User: An isoleucine on one strand of my target, a PPC domain-containing protein from Opisthokonta, meets two phenylalanines and an alanine from a 73-residue minibinder. How is the interface arranged around it?

Target: MAEKQGFDFAIIPSNTTSYVLRVQPGQEIVGALTWFAKRARMRAGFVQTCVGSVSEAVIRMASATADTDQANHIKRVEGCHEIVSLVGTLAVDEDLSYKQHLHVCLSDKDGNTIGGHVISLKVFTTAEIVLGECKQLVFSRPHDPQTGYGELHVGARDPDGLDSTAHAPPSPKKPKEA

Starting binder: RTFMEKILDLLQNGAATREELIAAVEKYIAENEDRAKTIPEKDEVMFSKVMLHHLKDGESLQEIEYSAIAFLN

In silico complex, binder last:
């Protein structure tokens, strides 16, 4: 019989290194961040700050359970919007692919806001982005059977040298043994 | 595999031209738009329409690939 535990978060301190990039008009932010993370060999990235504007956004909205046959979660947001916030993490999986989990809040000319899970963001005039990298950590997104999605896993890099397990799939969290 | 997972494979392997991708996405939309019932089915049709728009607008196939990855996440 397994007992539920309380919180069991990994507590791993890390220094951060910052990177700065400017995404130019017509460029797409998710692709730019993926390109940058691959080129910089980032293993535990996050968006520290972002300011700018978009001409188009494609976002996934929260699910609505209302009686509508038009309940699409995917929305193409047309027209110029200010980026009020862009936040999220950049992870690298066991196959060395980069996976981002980003949320955005956008405002229109009247100050109305819309936001959600980012699929793409096309820059209107500029996007100035500061990325952080936790140099002592590795972010990955192994499949989580509880949710059915790849969920953030936080690991440490080996302080005594290359940790060969850093290139292997992370082990799933084991339930508490009875 | 979903349709978008198949498209992503084609993009990642360089196995399709832009015109082949447009034709495949157009065919998928035509066959599935009125039949999509569940939220995931409707989302895939809607994202396919977005991808078609981007393909015809001349976006690079690399940008198309990255947006497909983001959709499937």
């Amino acid at each position: 019989m397994a007992e539920k535990q309380g919180f069991d978060f990994a507590i791993i301190p890390s220094n951060t290194t910052s990177y700065v990039l400017r995404v130019q008009p017509g460029q797409e932010i998710v692709g730019a961040l993926t390109w940058f993370a691959k080129r910089a060999r980032m293993r535990a990235g996050f968006v520290q700050t972002c300011v700018g504007s978009v001409s188009e956004a494609v976002i996934r909205m929260a699910s609505a359970t209302a009686d509508t046959d038009q309940a699409n979660h995917i929305k193409r947001v047309e027209g110029c919007h200010e980026i009020v916030s862009l936040v999220g993490t950049l992870a690298v999986d066991e196959d060395l692919s980069y996976k981002q989990h980003l949320h955005v809040c956008l405002s229109d000319k009247d100050g109305n806001t819309i936001g959600g899970h980012v699929i793409s963001l096309k820059v209107f005039t500029t996007a100035e982005i500061v990325l952080g990298e936790c140099k002592q950590l590795v972010f990955s997104r192994p499949h989580d059977p509880q949710t059915g999605y790849g969920e953030l896993h936080v690991g440490a890099r080996d302080p005594d040298g290359l940790d060969s397990t850093a290139h292997a799939p992370p082990s799933p969290k084991k339930p508490k043994e009875a | 595999r979903t349709f978008m997972e198949k498209i992503l494979d084609l993009l990642q392997n360089g196995a399709a031209t832009r015109e082949e991708l447009i034709a495949a996405v157009e065919k998928y939309i035509a066959e599935n738009e009125d039949r999509a019932k569940t939220i995931p089915e409707k989302d895939e049709v809607m994202f396919s329409k977005v991808m078609l728009h981007h393909l015809k607008d001349g976006e690079s196939l690399q940008e198309i690939e990255y947006s497909a990855i983001a959709f499937l996440n």

Advisor: That is target I119, touched by F47 on the binder's third helix and by A70 and F71 on its fourth. Target I74 and V58 offer more nonpolar surface, while target R60, H73 and R76 supply hydrogen bonds. All structures and outcomes here come from computation, with no experiment behind them. Each variant is compared with its parent, the best design up to that point.

User: What does I39F/F71Y do?

Advisor: It is predicted to bind far worse. In the parent, I39 rests against target H73, and F71 covers target I74 and I119 while its backbone hydrogen-bonds to target R60. Both swaps add bulk, so crowding is possible, but the variant cannot be placed reliably.

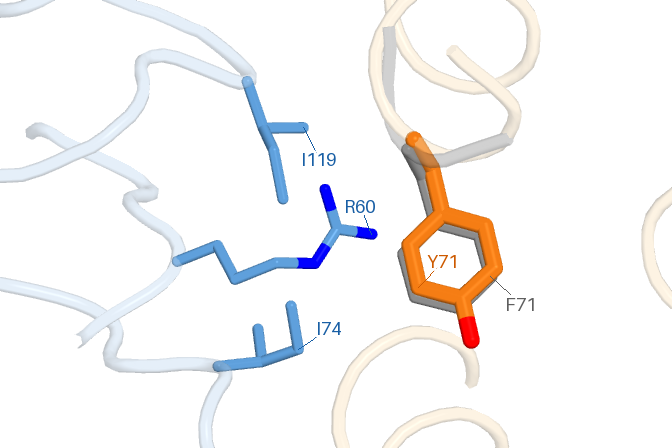
F71Y overlaid on the parent's pose, with the old side chain gray, the new one orange, and target R60, I74 and I119 blue. Each close-up shows one of several predicted models, with close polar atoms joined by dashes; the text follows the consensus of the predictions, so the two can differ.

User: And K42D/F47Y/H53M?

Advisor: This variant is a much poorer predicted binder. The parent's K42 hydrogen-bonds to the backbone of target D69, H53 bonds to target R76, and F47 contacts target I119. The swaps reverse a charge, remove a polar ring and add a hydroxyl near nonpolar surface. With no dependable pose, any could be responsible.

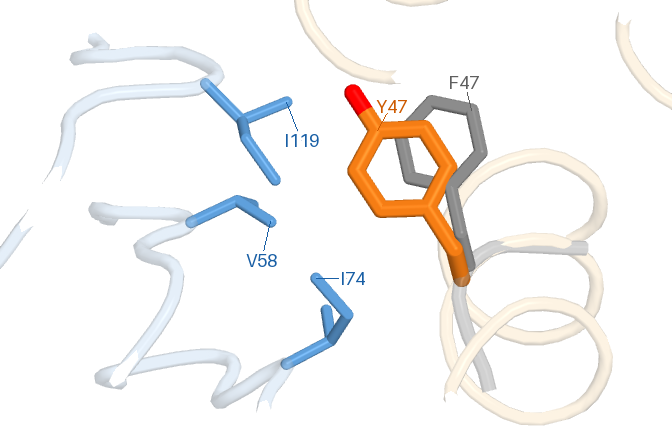
F47Y on the parent's pose, beside target V58, I74 and I119.

User: How about I39V/Y66R/S67V?

Advisor: It is far inferior by the score, and its placement is uncertain. Valine shortens the side chain that meets target H73, and arginine replaces a ring lying over target G31 and T34. The original S67 only grazes target I119 and S120.

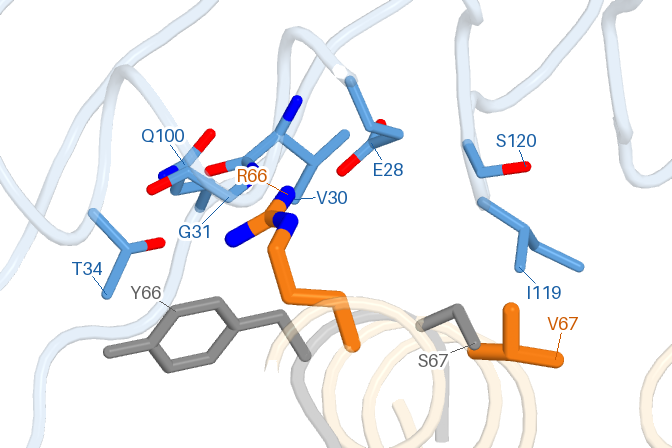
Y66R/S67V on the parent's pose, near target G31, T34, I119 and S120.

User: What comes of I39M/F47L/H53R/F71Y?

Advisor: These swaps are predicted to weaken binding. They alter the contact with target H73 and both rings on target I119. R53 might also repel target R76, the histidine's former partner, though the modelled pose is too doubtful to tell.

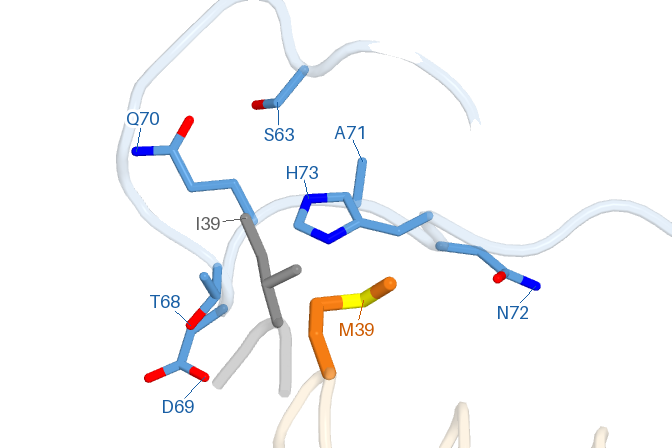
I39M with target S63, T68 and H73.

User: What about D43L/E59R/E63K/Y66I?

Advisor: It is predicted to bind much worse, with no settled pose. Leucine cannot make the side-chain hydrogen bonds that D43 offers target H73, and R59 turns a salt bridge with target K122 into likely repulsion. The side chains meeting target E28, G31 and T34 change too.

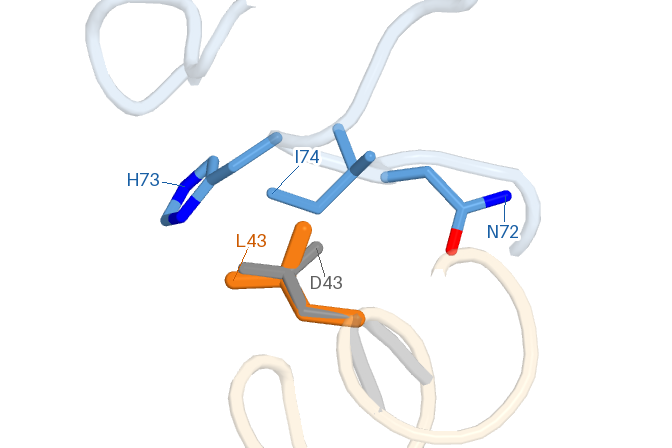
D43L on the parent's pose, with target N72, H73 and I74.

User: How does D43E/V50I/Y66W fare?

Advisor: It is a far poorer predicted binder. Each swap keeps the general chemistry but enlarges a contacting residue: D43 at target H73 and I74, V50 at target V58 and R76, and Y66 at target G31 and T34. No trustworthy pose shows which matters.

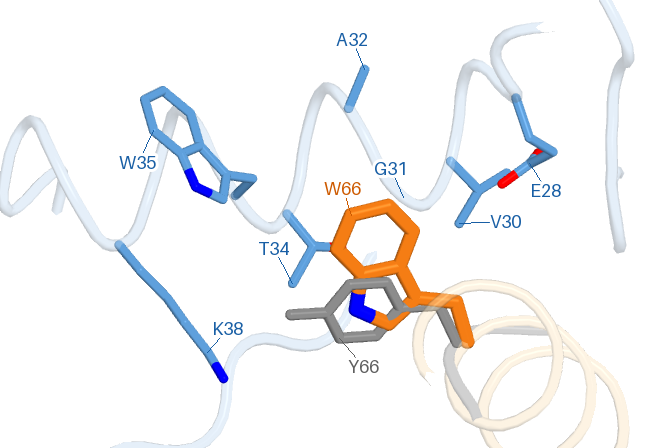
Y66W on the parent's pose, near target G31, T34 and W35.

User: And D43H/E63R/Y66L/F71M?

Advisor: By the score, it is greatly inferior. It replaces the aspartate bonded to target H73, reverses the charge beside target E28, and removes the rings on target T34 and I119. Its own contacts are unresolved, leaving the cause open.

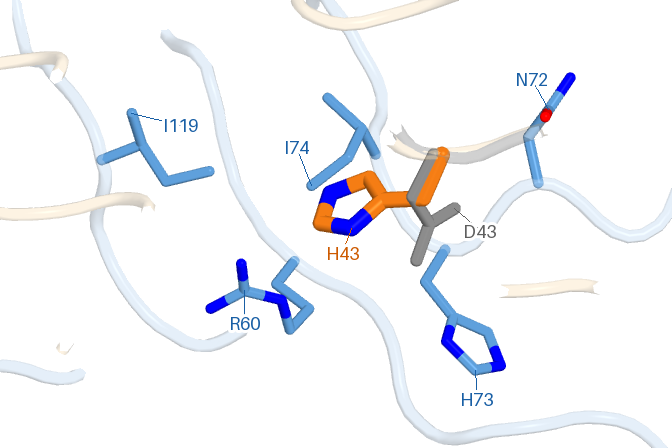
D43H on the parent's pose, with target R60, H73 and I74.

User: What happens with M46Q/E63D?

Advisor: This variant is predicted to bind better and becomes the parent. Q46 keeps methionine's contact with target I74 and adds target N72, a polar neighbour that may suit an amide. Binder D43 also gains a salt bridge with target R60. Where E63 touched target E28, D63 sits near that like charge, which does not explain a gain.

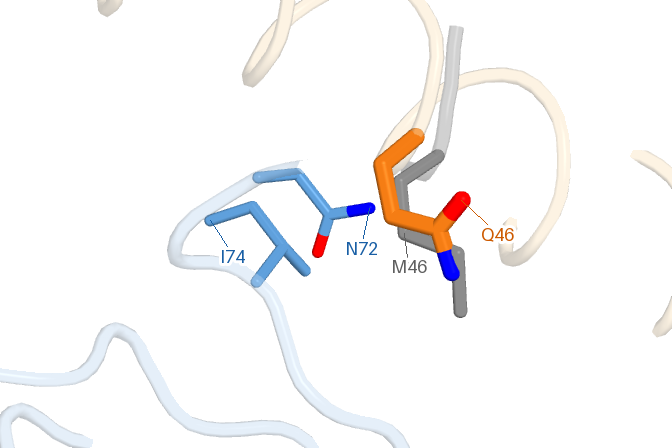
M46Q beside target N72 and I74.

User: What does K42I/H53W/F71Q do?

Advisor: It is predicted to weaken binding sharply. K42 only brushes target Q70 in this parent, whereas H53 bonds to target R76 and F71 covers target I74 and I119. Polar glutamine may suit those isoleucines poorly, but the new pose is unreliable.

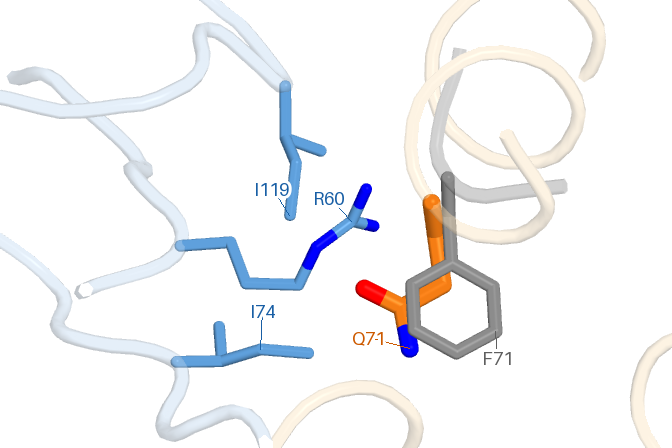
F71Q with target R60, I74 and I119.

User: And K42M/D43L/F71M?

Advisor: That is a much poorer predicted binder, without a clear placement. K42 has little contact to lose, but L43 cannot form the salt bridge to target R60, and M71 offers target I74 and I119 a flexible chain instead of a flat ring.

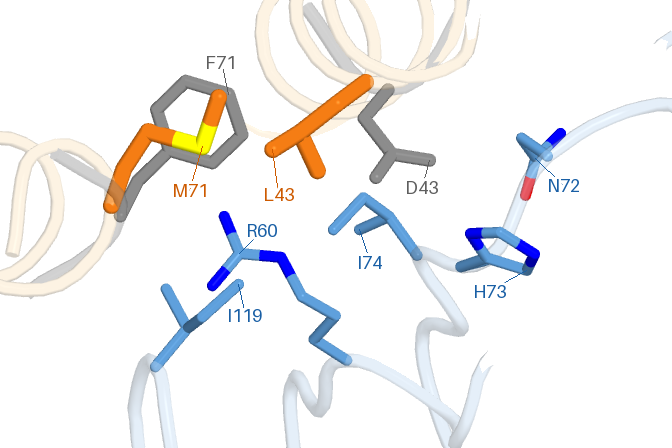
D43L/F71M on the parent's pose, near target R60, I74 and I119.

User: How about F47Y/V50L?

Advisor: It is predicted to bind worse. Y47 still meets target I119, but position 50 trades target V58 for R76, and the binder shifts. H53 loses its hold on target R76, and H54 its packing against target E56. New contacts from I69 to target K99 and from A70 to target H117 apparently do not compensate.

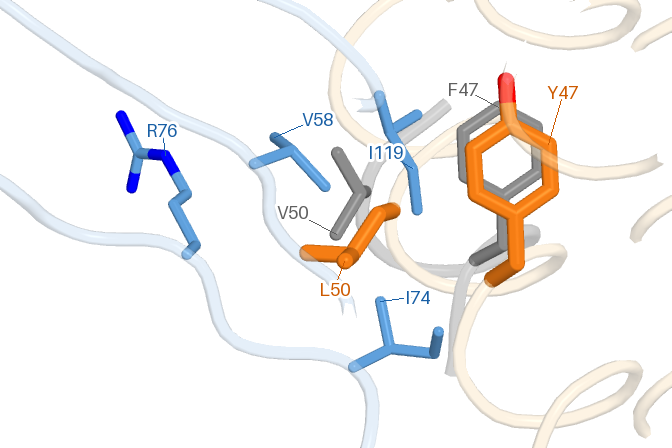
F47Y/V50L with target V58, I74, R76 and I119.

User: What comes of D9S/D43E/E59D?

Advisor: It is superior by the score, and all three swaps carry forward. The longer E43 keeps the salt bridge to target R60 and now also lies against it. Target I74 gains a contact from F47 and a hydrogen bond from Q46 to its backbone. In the binder's loop, the shorter D59 still pairs with target K122 but is no longer close to target E56, plausibly easing repulsion. Position 9, on the first helix, has no lasting target contact either way.

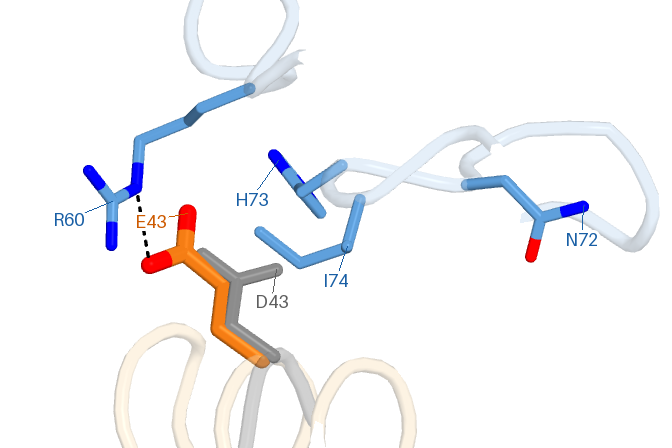
D43E with target R60, H73 and I74.

User: And E43A/V50A?

Advisor: This pair is predicted to weaken binding. A43 touches target I74 but loses target R60 and H73, while A50 still reaches target V58. Binder N73 also loses its bond to the backbone of target Q100. The small side chains probably leave the interface underfilled.

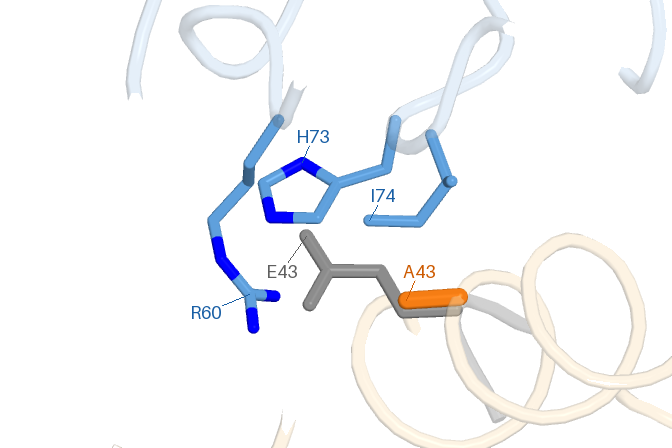
E43A beside target R60, H73 and I74.

User: What about A70N/F71M?

Advisor: It is a poorer predicted binder. N70 stays against target I119 and adds a hydrogen bond to its backbone. M71 keeps both isoleucine contacts and the backbone bond to target R60, but loses the ring's packing on that arginine. The missing ring or the cost of burying an amide may outweigh the extra bond.

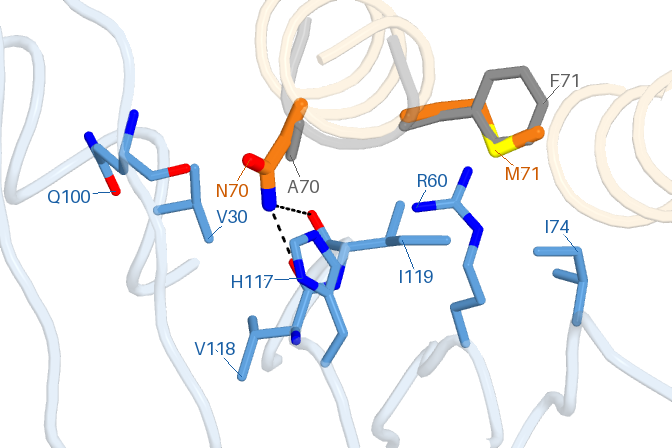
A70N/F71M with target R60, I74, H117 and I119.

User: How does E43Q/V50I/Y66S/N73L fare?

Advisor: It is predicted to strengthen binding and becomes the parent. Q43 stays on target H73 and I74 but gives up target R60. I50 reaches target R76 as well as V58, and S66 meets target V30 instead of G31 and T34. At the binder's end, L73 keeps target K99 and trades a bond to target Q100 for contact with target H101.

Binder S67 and I69 now settle against target I119 and K99 respectively, although F47 leaves target I74 and H54 loses packing on target E56. A closer fit of the fourth helix may explain the gain, but no single swap can take the credit.

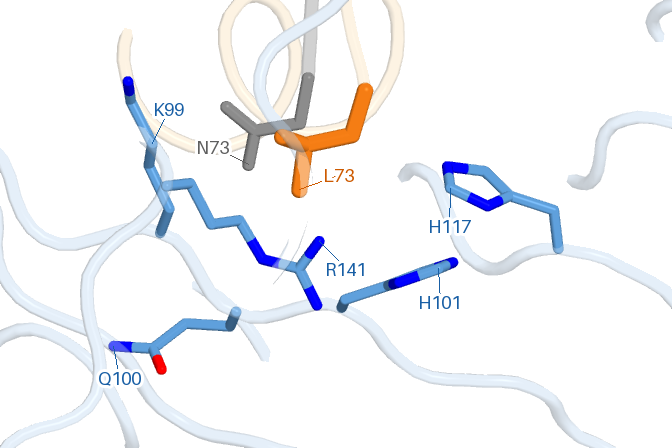
N73L with target K99, Q100 and H101.

User: What does D59L/S66T/F71L do?

Advisor: It is predicted to bind far worse, and no reliable pose emerges. L59 cannot form the salt bridge with target K122, T66 adds bulk near target V30, and L71 removes the ring from target I74 and I119.

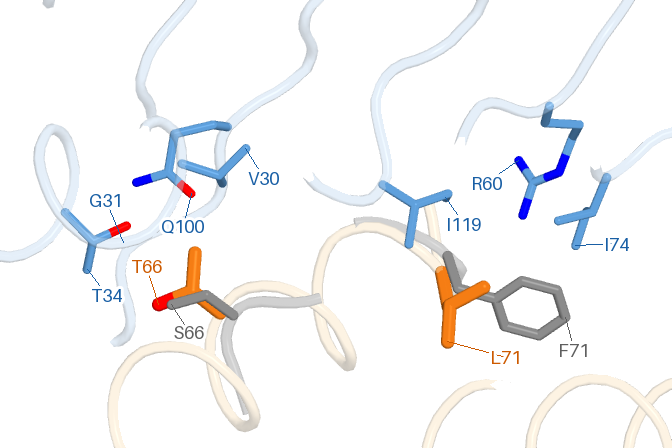
S66T/F71L with target V30, R60, I74 and I119.

User: And Q46F/I50H/A70K/L73Y?

Advisor: The variant is far inferior by the score. F46 lacks the amide that bonds to the target backbone at H73 and I74, and H50 brings polarity to target V58. K70 and Y73 may crowd target I119 and H101, though their placement is uncertain.

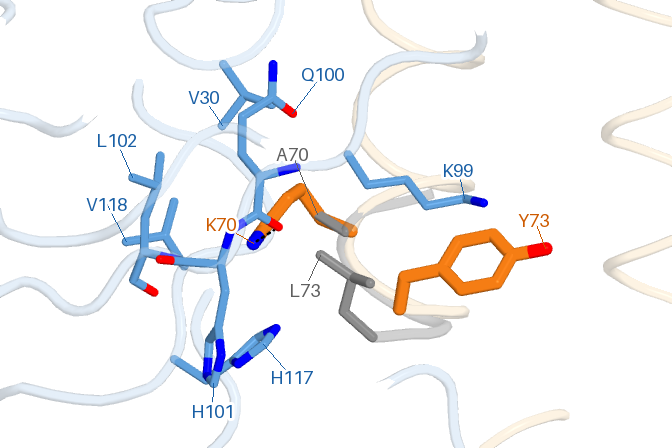
A70K/L73Y with target K99, Q100, H101 and H117.

User: What about I39Q/F47E/I50V/D63L?

Advisor: It is a much poorer predicted binder, with no dependable pose. I39 only skims the target, and L63 removes a like charge near target E28. However, E47 would put an acid against target I119, and V50 trims the side chain spanning target V58 and R76, both plausible costs.

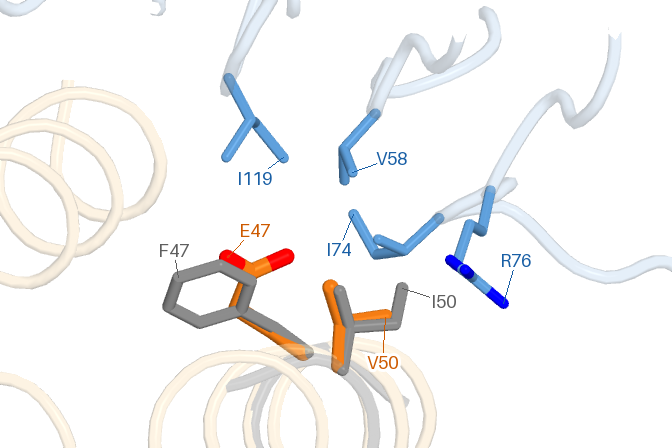
F47E/I50V on the parent's pose, with target V58, R76 and I119.

User: Which design is best overall?

Advisor: The one carrying D43Q/M46Q/V50I/E59D/E63D/Y66S/N73L. It is predicted to bind far better than the start, with a confidently modelled interface.

Final binder: RTFMEKILSLLQNGAATREELIAAVEKYIAENEDRAKTIPEKQEVQFSKIMLHHLKDGDSLQDIESSAIAFLL

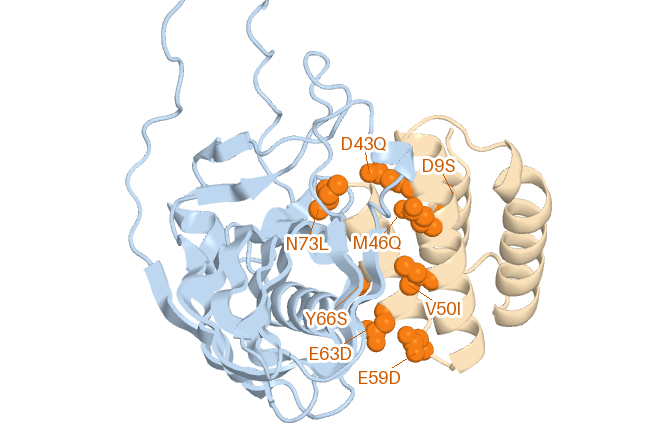
The final complex, with the target pale blue, the binder pale orange, and side chains that differ from the start as orange spheres.

User: So what does this target want from a binder?

Advisor: The predictions favor a nonpolar centre: binder F47, A70 and F71 on target I119, F71 also on target I74, and isoleucine or valine at binder position 50 on target V58. Beside it they favor polar side chains with some reach, Q43 and Q46, along target N72 to I74. A salt bridge to target R60 appears optional.

At the edges, the favored design keeps H53 and H54 for hydrogen bonds to target R76 and E56, and a short acid, D59, for target K122. Small S66 and S67 lie against target V30 and I119, while nonpolar I69 and L73 meet target K99.

The predictions discourage replacing binder F47, H53 or F71, enlarging A70, making position 43 nonpolar, or removing the acid at 59. Every variant doing so is inferior by the score, though each carries other swaps, so these individual preferences remain inferences.